# Side-chain replacements in a minibinder for an HTH hxlR-type domain-containing protein

The target was an HTH hxlR-type domain-containing protein from the Terrabacteria group.

Target sequence: MLRRTYEQEHCSIAASLEILGDRWTLLILREACRGATRFADFQSRLGLARTVLSERLSRLTADGLFDRRRYQDQPERFEYVLTQQGRDVWPILNALMVWGDRHVMAGNPPYLILHRDCGGHIDDRRRCEACGREVDVTDVRRVPGPGAPVPPAAG

Starting binder sequence: NEKEERIEELEERIEELKEEIREAEEEIEEVEEEAEEYKRKHKGGKSKDHEEYIKELEDKIDDLYYEFEDLLIELFALEKELKKLQQ

Predicted complex (target, then binder):
């Protein structure tokens, strides 16, 4: 039995998966939403080989999710900055995280996402459950959750 | 027709880019290997000349990766255009 391609399904979700459907793509976008712009930031946070990360960032740039910008002239240094199209992925990442916390982590998420101003939990519609405000990724902070590894005893 | 001519143009440029990308990857590997070998041969040495040469090699590697990324961005943009024309 032959598997249909996403293109044959004529579906916005299927079409979106042609861009977002790789595990590394969503994780790269997650780190960009957290403020990563420089290649070294992505590499250290994700552990990808340089050629692999270069390929992924270049594809995302060609697809319009990043702008590749020079931030230093001598020596030339470049960074990858999210476009608005790229930032629009964060609601998808948030919903995926909430689904994963519930169904994959069995209610023991390794991290919790809290509203920076008031400390409320963020729901899958990007609203703070305490204050009701809609939030963006810059309005939240990540803290250890119930599934976080126990840190070694330190001072 | 114009569509078929554009497809042929894209296919030709895409093949050129793939070759340029392969060449860039080979040069990156060569310079990366040179840098690692130089560091092994001069471990424990901290002369000004030694540090300067390592920096030159690392800057060259960065420049090569930036060129590699330019080529990839063009390749992926052209592949996207070709895919649309073939639909």
């Amino acid at each position: 039995m032959l598997r249909r391609t996403y293109e044959q399904e004529h579906c916005s979700i299927a079409a979106s998966l042609e861009i977002l459907g790789d595990r590394w793509t969503l994780l790269i976008l997650r780190e960009a939403c957290r403020g990563a712009t420089r290649f070294a930031d992505f590499q250290s946070r994700l552990g990808l080989a340089r050629t692999v990360l270069s390929e992924r960032l270049s594809r995302l740039t060609a697809d319009g999710l990043f702008d590749r910008r020079r931030y230093q002239d001598q020596p030339e240094r470049f960074e990858y900055v999210l476009t608005q199209q790229g930032r629009d992925v964060w609601p998808i990442l948030n919903a995926l995280m909430v689904w994963g916390d519930r169904h994959v982590m069995a209610g023991n998420p390794p991290y919790l996402i809290l509203h920076r101003d008031c400390g409320g939990h963020i729901d899958d519609r990007r609203r703070c459950e305490a204050c009701g405000r809609e939030v963006d990724v810059t309005d939240v902070r990540r803290v250890p959750g119930p599934g976080a590894p126990v840190p070694p005893a330190a001072g | 027709n114009e569509k078929e001519e554009r497809i042929e143009e894209l296919e030709e440029r895409i093949e050129e880019l793939k070759e340029e990308i392969r060449e860039a990857e080979e040069e990156i590997e060569e310079v990366e290997e040179e840098a690692e070998e130089y560091k092994r041969k001069h471990k424990g040495g901290k002369s000004k000349d030694h540090e300067e040469y390592i920096k030159e090699l690392e800057d060259k590697i960065d420049d090569l990766y930036y060129e590699f990324e330019d080529l990839l961005i063009e390749l992926f943009a052209l592949e996207k255009e070709l895919k649309k024309l073939q639909q």

All structures and binding effects described here were computed, and none was measured experimentally.

## Candidate 1: Glu69Pro/Phe76Arg

Both replacements lay in the second helix of the starting binder, the initial template. Glu69 hydrogen-bonded to target Ser54 and Tyr80 and formed a salt bridge with target Arg68, while Phe76 lay against Glu55, Ser58 and Arg59 of a target helix.

Predicted affinity decreased sharply, and no reliable complex was obtained. Proline cannot supply glutamate's polar contacts and tends to distort helices, and arginine may have been repelled by target Arg59. Either could have been responsible.

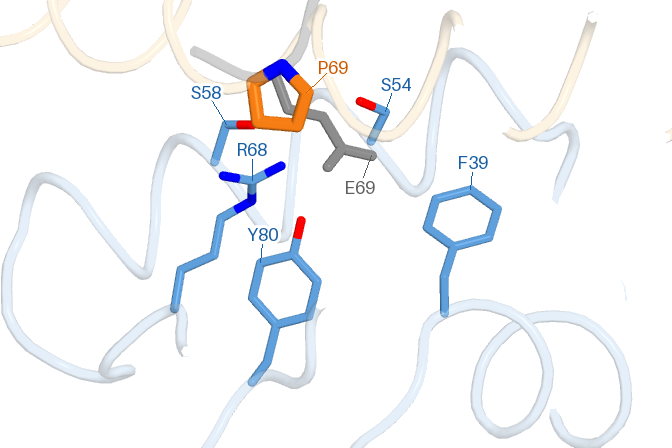
Glu69Pro with target Phe39, Ser54, Ser58, Arg68 and Tyr80; close-ups show old side chains in gray, new ones in orange and target residues in blue. Here and below, any dashes link polar atoms that lie close in one sampled model; the text follows the consensus of the predictions, so the two can differ.

## Candidate 2: Tyr66Ile/Glu69Asp

Binder Tyr66 rested on target Arg77 and Phe78 and made a backbone hydrogen bond to target Arg68. Its replacement was paired with a shortening of Glu69, which bridged target Ser54, Arg68 and Tyr80.

Predicted binding was essentially unchanged, and the template was retained. Ile66 touched target Glu76 and Phe78 but lacked the backbone bond, and Asp69 kept only the hydrogen bond to Ser54. The contacts did not explain why these losses were tolerated.

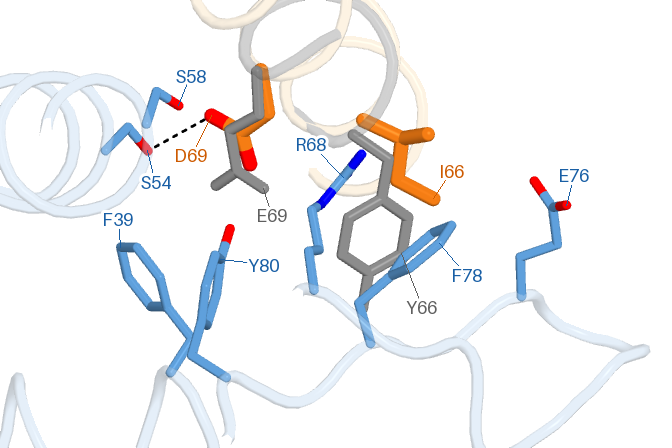
Tyr66Ile/Glu69Asp with target Phe39, Ser54, Ser58, Arg68, Glu76, Phe78 and Tyr80.

## Candidate 3: Leu72Phe/Phe76Leu

This candidate swapped two binder residues a helical turn apart. Both contacted target Glu55 and Ser58, and Phe76 also reached Arg59.

It scored far below the template and could not be placed on the target with confidence. Since the composition was unchanged, shape probably mattered: a ring may have crowded position 72, or leucine may have covered too little surface at 76.

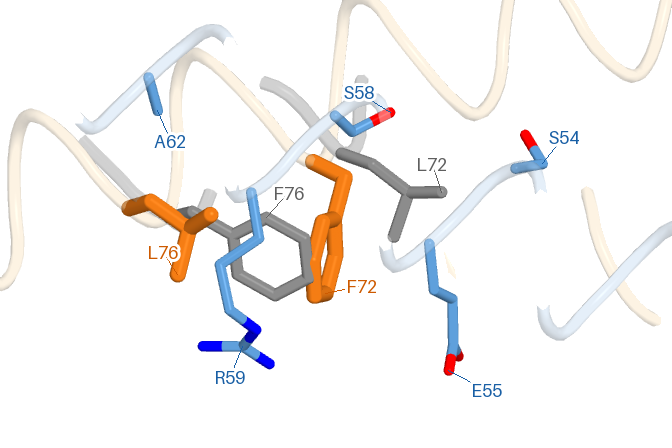
Leu72Phe/Phe76Leu with target Ser54, Glu55, Ser58, Arg59 and Ala62.

## Candidate 4: Tyr65Lys/Phe76Leu

Binder Tyr65 lay against Arg50 and Thr51 at one end of the target helix, and Phe76 covered Glu55, Ser58 and Arg59 further along it.

The modelled interaction became much weaker, with no dependable binding geometry. Removing both rings plausibly stripped away too much packing, and lysine would have brought positive charge near target Arg50. Leu76 had now appeared in two poor candidates, although never alone.

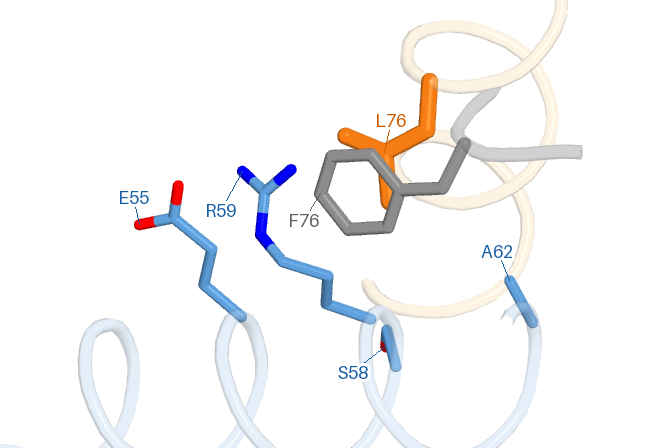
Phe76Leu with target Glu55, Ser58, Arg59 and Ala62.

## Candidate 5: Ile61Tyr/Asp62Gln

Binder Ile61 only grazed target Arg50, whereas its neighbor Asp62 formed salt bridges with both Arg50 and the target strand residue Arg77.

The pair was predicted to impair binding severely, and the binder's position became uncertain. Neutral glutamine cannot balance the arginines' charge, which offered a likely explanation, though the bulk of Tyr61 may have contributed.

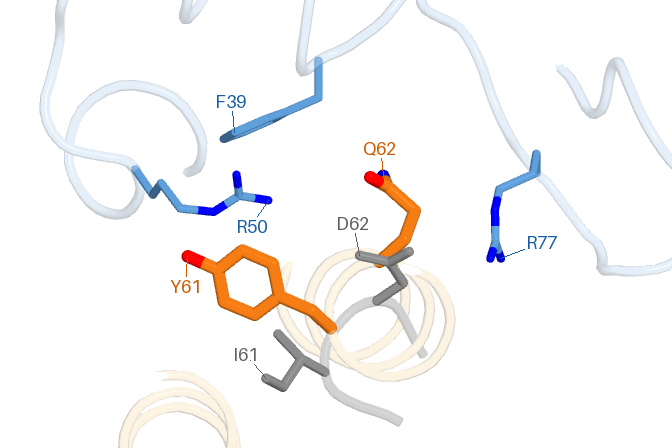
Ile61Tyr/Asp62Gln with target Phe39, Arg50 and Arg77.

## Candidate 6: Ile61Thr/Asp70Ser

Here Ile61, at the fringe of target Arg50, was replaced together with binder Asp70, which formed a salt bridge with target Arg68.

Predicted affinity increased, and this candidate became the template. Thr61 remained marginal, and Ser70 hydrogen-bonded to Arg68. Binder Asp63 gained a salt bridge with target Arg77, while Glu69 gained contact with target Phe39 and a backbone hydrogen bond to target Ser58. With Glu69 already pairing with Arg68, a second acid may have been unnecessary, and the helix may have settled more favorably. Neither replacement could be credited separately.

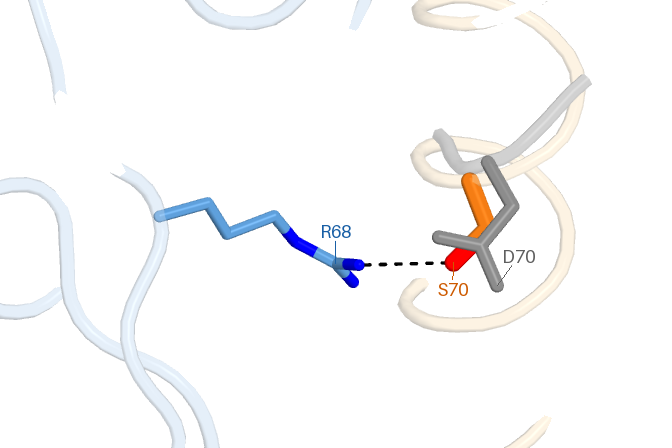
Asp70Ser with target Arg68.

## Candidate 7: Ile73Phe/Ala77Glu

Binder Ile73 sat against target Ser58 and Thr61, and binder Ala77 lightly brushed target Ala62.

The candidate scored far below the new template and yielded no trustworthy complex. The space beside Ser58 and Thr61 may have suited a compact branched side chain better than a ring. Glu77 also introduced negative charge near target Asp63, another possible cost.

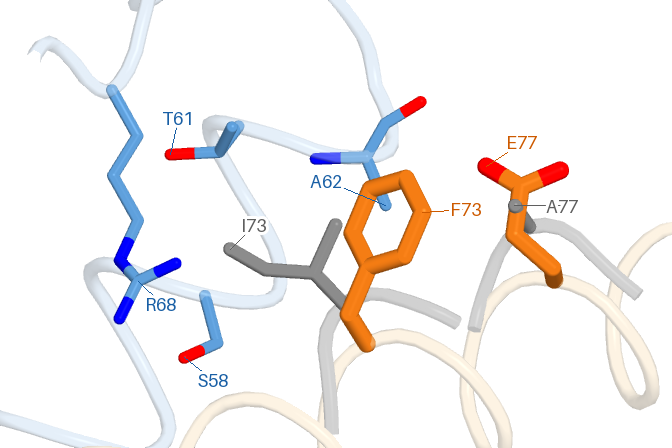
Ile73Phe/Ala77Glu with target Ser58, Thr61, Ala62 and Arg68.

## Candidate 8: Glu69Ser/Ile73Tyr

In the template, Glu69 engaged target Phe39, Ser54, Ser58, Arg68 and Tyr80. Ile73, a turn away, contacted target Ser58 and Thr61.

Predicted affinity fell steeply. Ser69 retained hydrogen bonds to Ser54 and Ser58 but lost the other partners, and Tyr73 shifted toward target Thr61 and Ala62. Binder Lys80 gained a hydrogen bond to the Ala62 backbone, but binder Tyr66 lost its backbone bond to Arg68 and Asp59 its salt bridge with target Arg77. Serine was probably too short, and the ring may have displaced the helix.

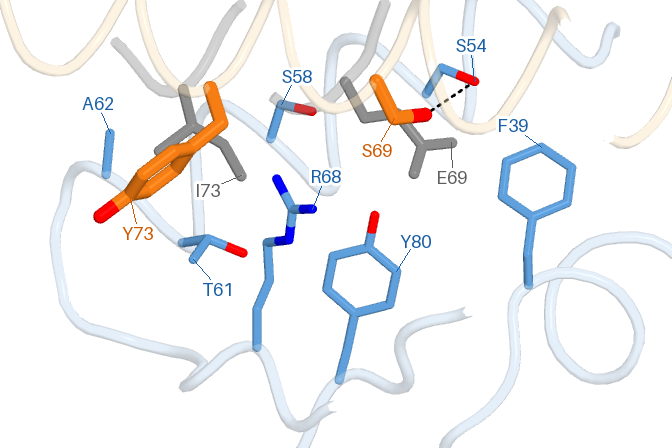
Glu69Ser/Ile73Tyr with target Phe39, Ser54, Ser58, Thr61, Ala62, Arg68 and Tyr80.

## Candidate 9: Glu69Asp/Lys83Gln

Glu69, which reached across to the target's strands, was shortened again. Binder Lys83, near the end of the second helix, formed a salt bridge with target Glu7.

The modelled interaction weakened. Asp69 kept the bonds to target Ser54 and Ser58 but no longer reached Phe39, Arg68 or Tyr80, and Gln83 made a neutral hydrogen bond to Glu7. The shorter reach may have mattered, but Asp69 had been tolerated in candidate 2, so the template or the accompanying replacement probably also played a part.

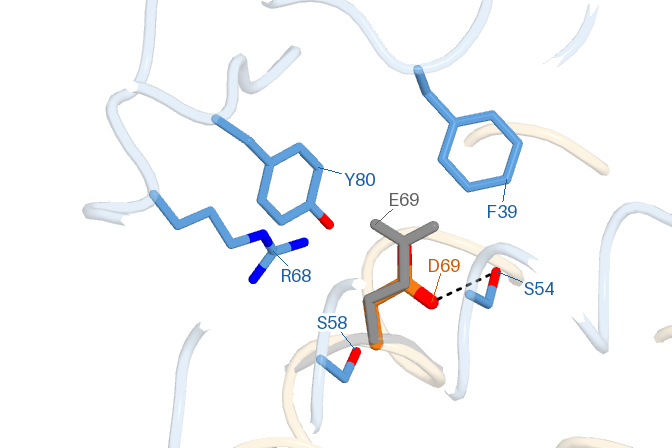
Glu69Asp with target Phe39, Ser54, Ser58, Arg68 and Tyr80.

## Candidate 10: Thr61His/Tyr65Arg

Both binder positions faced target Arg50. Thr61 made only glancing contact, while Tyr65 covered it and the adjacent Thr51.

Predicted affinity stayed about level, and the template was kept. His61 now lay against Arg50, which also gained a salt bridge with binder Glu32, and Arg65 moved to target Phe39. Meanwhile, binder Asp62 lost its salt bridge with Arg50, and Glu69 its bridge with target Arg68. Gains and losses may have cancelled, suggesting that Tyr65 was replaceable in a suitable context.

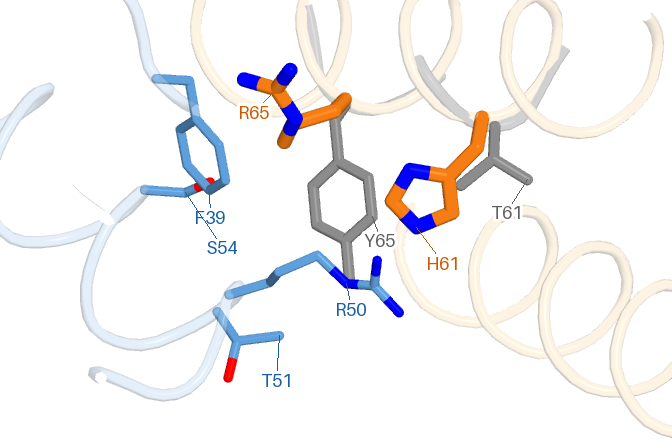
Thr61His/Tyr65Arg with target Phe39, Arg50, Thr51 and Ser54.

## Candidate 11: Glu69His/Ser70Gln

These adjacent binder residues both held target Arg68, Glu69 through a salt bridge and Ser70 through a hydrogen bond.

The replacements were predicted to impair binding greatly. His69 preserved the contacts with target Phe39, Ser54 and Tyr80, but lost the salt bridge and the backbone bond to Ser58. Gln70 scarcely reached Arg68. Releasing this arginine from both side chains was a plausible cause.

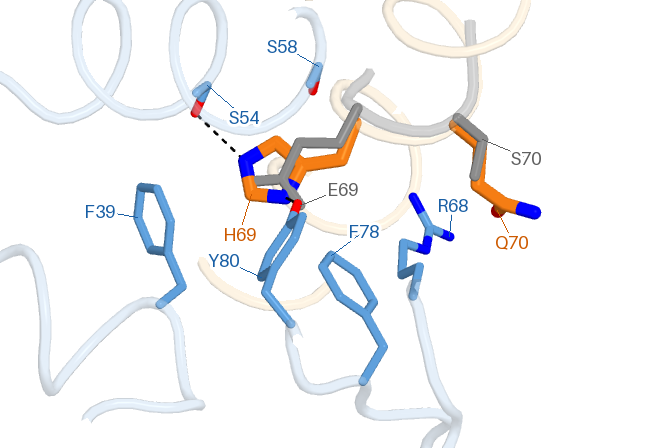
Glu69His/Ser70Gln with target Phe39, Ser54, Ser58, Arg68, Phe78 and Tyr80.

## Candidate 12: Tyr66Leu/Glu69Asp

Both binder residues bonded to target Arg68, Tyr66 by a backbone hydrogen bond and Glu69 through its charge. The tyrosine also lay on target Arg77 and Phe78.

This candidate scored below the template. Leu66 touched only Phe78, and Asp69 held only target Ser54. Binder Ser70 lost its bond to Arg68, and Asp59 and Asp63 their salt bridges with Arg77. These wider losses may explain why it fared worse against its template than the similar candidate 2 had.

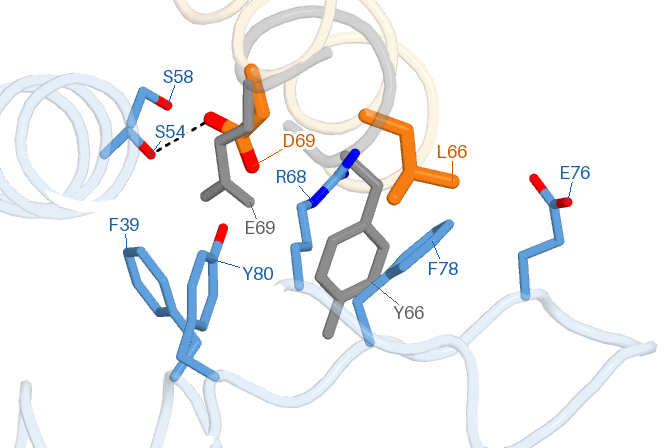
Tyr66Leu/Glu69Asp with target Phe39, Ser54, Ser58, Arg68, Glu76, Phe78 and Tyr80.

## Candidate 13: Asp63Gln/Leu72Gln

Binder Asp63 formed a salt bridge with target Arg77, and Leu72 rested against target Glu55 and Ser58.

Predicted affinity decreased. Gln63 merely skimmed target Glu76, Gln72 kept contact only with Glu55, and binder Asp59 also let go of Arg77. Reduced charge pairing and poorer nonpolar packing were both reasonable explanations.

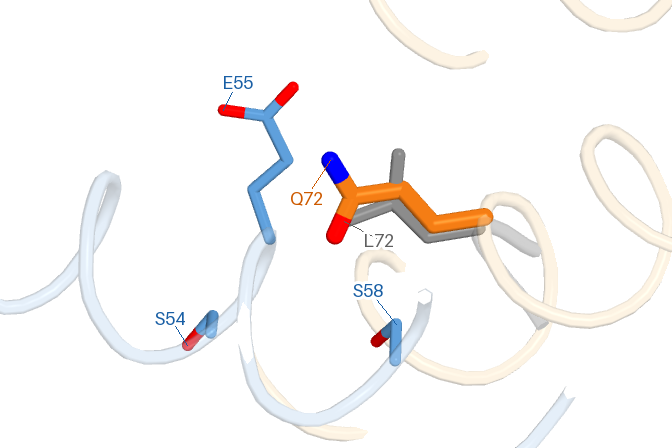
Leu72Gln with target Ser54, Glu55 and Ser58.

## Candidate 14: Asp62Gln/Tyr65Asp

Binder Asp62 paired with target Arg50 and Arg77, and Tyr65 lay over target Arg50 and Thr51. The replacements moved the negative charge one turn along the helix.

The modelled interaction was far weaker, and no convincing binding mode emerged. As in candidate 5, Asp62 had been lost. An acid at 65 apparently did not compensate, perhaps because it could not reach both arginines, and the ring's packing was also forfeited.

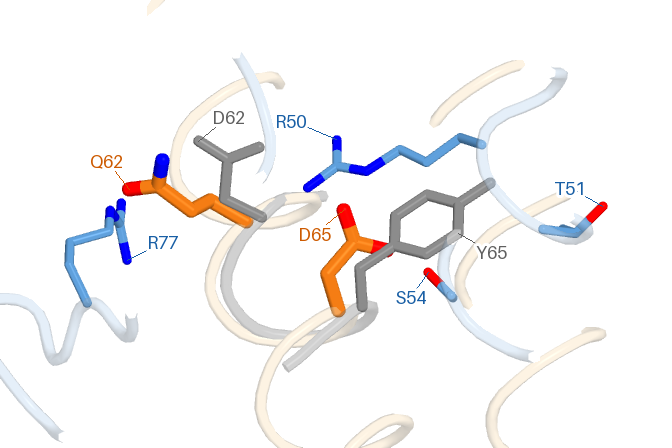
Asp62Gln/Tyr65Asp laid onto the template's pose, with target Arg50, Thr51, Ser54 and Arg77.

## Candidate 15: Tyr66Gly/Ala77Lys

Binder Tyr66 contacted target Arg77 and Phe78 and made the backbone hydrogen bond to target Arg68. Binder Ala77 was only just within reach of target Ala62.

The pair was predicted to improve binding and was carried forward as the template. Gly66 kept the backbone bond, which Ile66 and Leu66 had lacked, and Lys77 packed against Ala62. Binder Lys83 lost its salt bridge with target Glu7. Glycine usually destabilizes helices, but here it may have eased the approach to the target strand, while lysine's long aliphatic stem added contact. Their contributions were not separated.

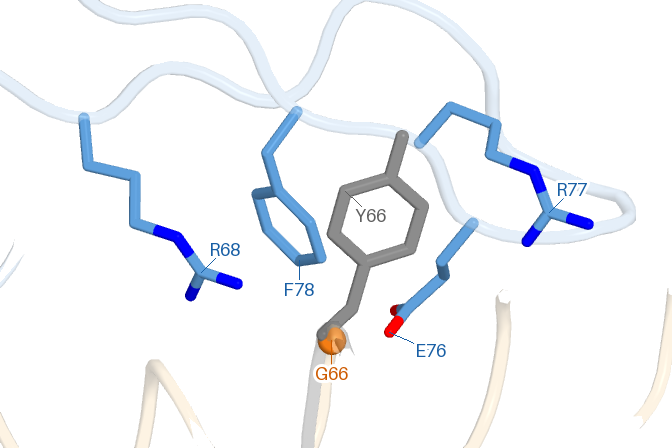
Tyr66Gly with target Arg68, Glu76, Arg77 and Phe78.

## Candidate 16: Asp62Tyr/Ile73His

In this template, Asp62 still bridged target Arg50 and Arg77, and Ile73 contacted target Ser58, Thr61 and Arg68.

Predicted affinity dropped sharply, leaving the complex poorly defined. The result matched earlier candidates that removed the charge at 62 or placed a ring at 73, and either change may have been sufficient.

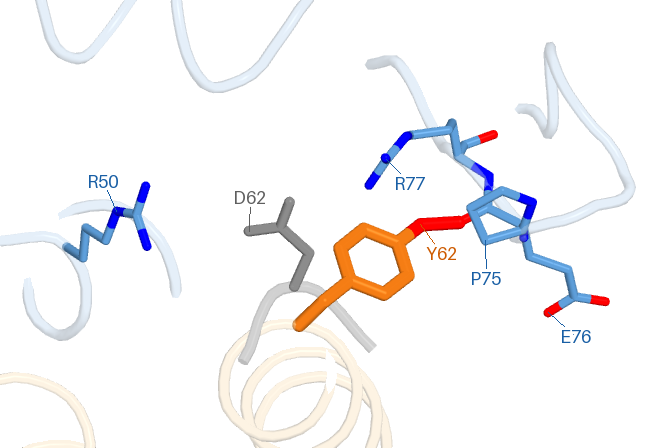
Asp62Tyr with target Arg50, Pro75, Glu76 and Arg77.

## Final design and target preferences

The best design was candidate 15, carrying Ile61Thr/Tyr66Gly/Asp70Ser/Ala77Lys. It scored far above the starting binder, and its interface was predicted with confidence.

Final binder sequence: NEKEERIEELEERIEELKEEIREAEEEIEEVEEEAEEYKRKHKGGKSKDHEEYIKELEDKTDDLYGEFESLLIELFKLEKELKKLQQ

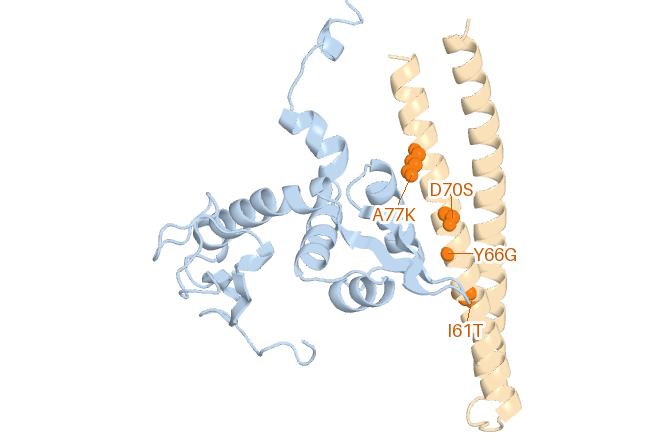
The final complex, with the target in pale blue, the binder in pale orange and side chains that differ from the start as orange spheres.

The predictions favored a binder helix that met the target's arginines with well-placed acids: Asp62 between target Arg50 and Arg77, Asp63 beside Arg77, and Glu69, long enough to link target Ser54, Tyr80 and Arg68. Along the target helix, they favored nonpolar packing by binder Leu72, a compact Ile73 and an aromatic Phe76, with Tyr65 and the unvaried Phe68 covering the region from target Arg50 to Ser54. Small residues at binder positions 66 and 70 sufficed to preserve hydrogen bonds to target Arg68. Lysine suited position 77, threonine was accommodated at the peripheral position 61, and the salt bridge to target Glu7 appeared dispensable.

The models disfavored candidates that neutralized binder positions 62, 63 or 69, put a ring at 72 or 73, made position 72 polar or removed Phe76. Shortening Glu69 to aspartate was at best neutral. Because every candidate carried two replacements, these position-specific preferences remained inferences.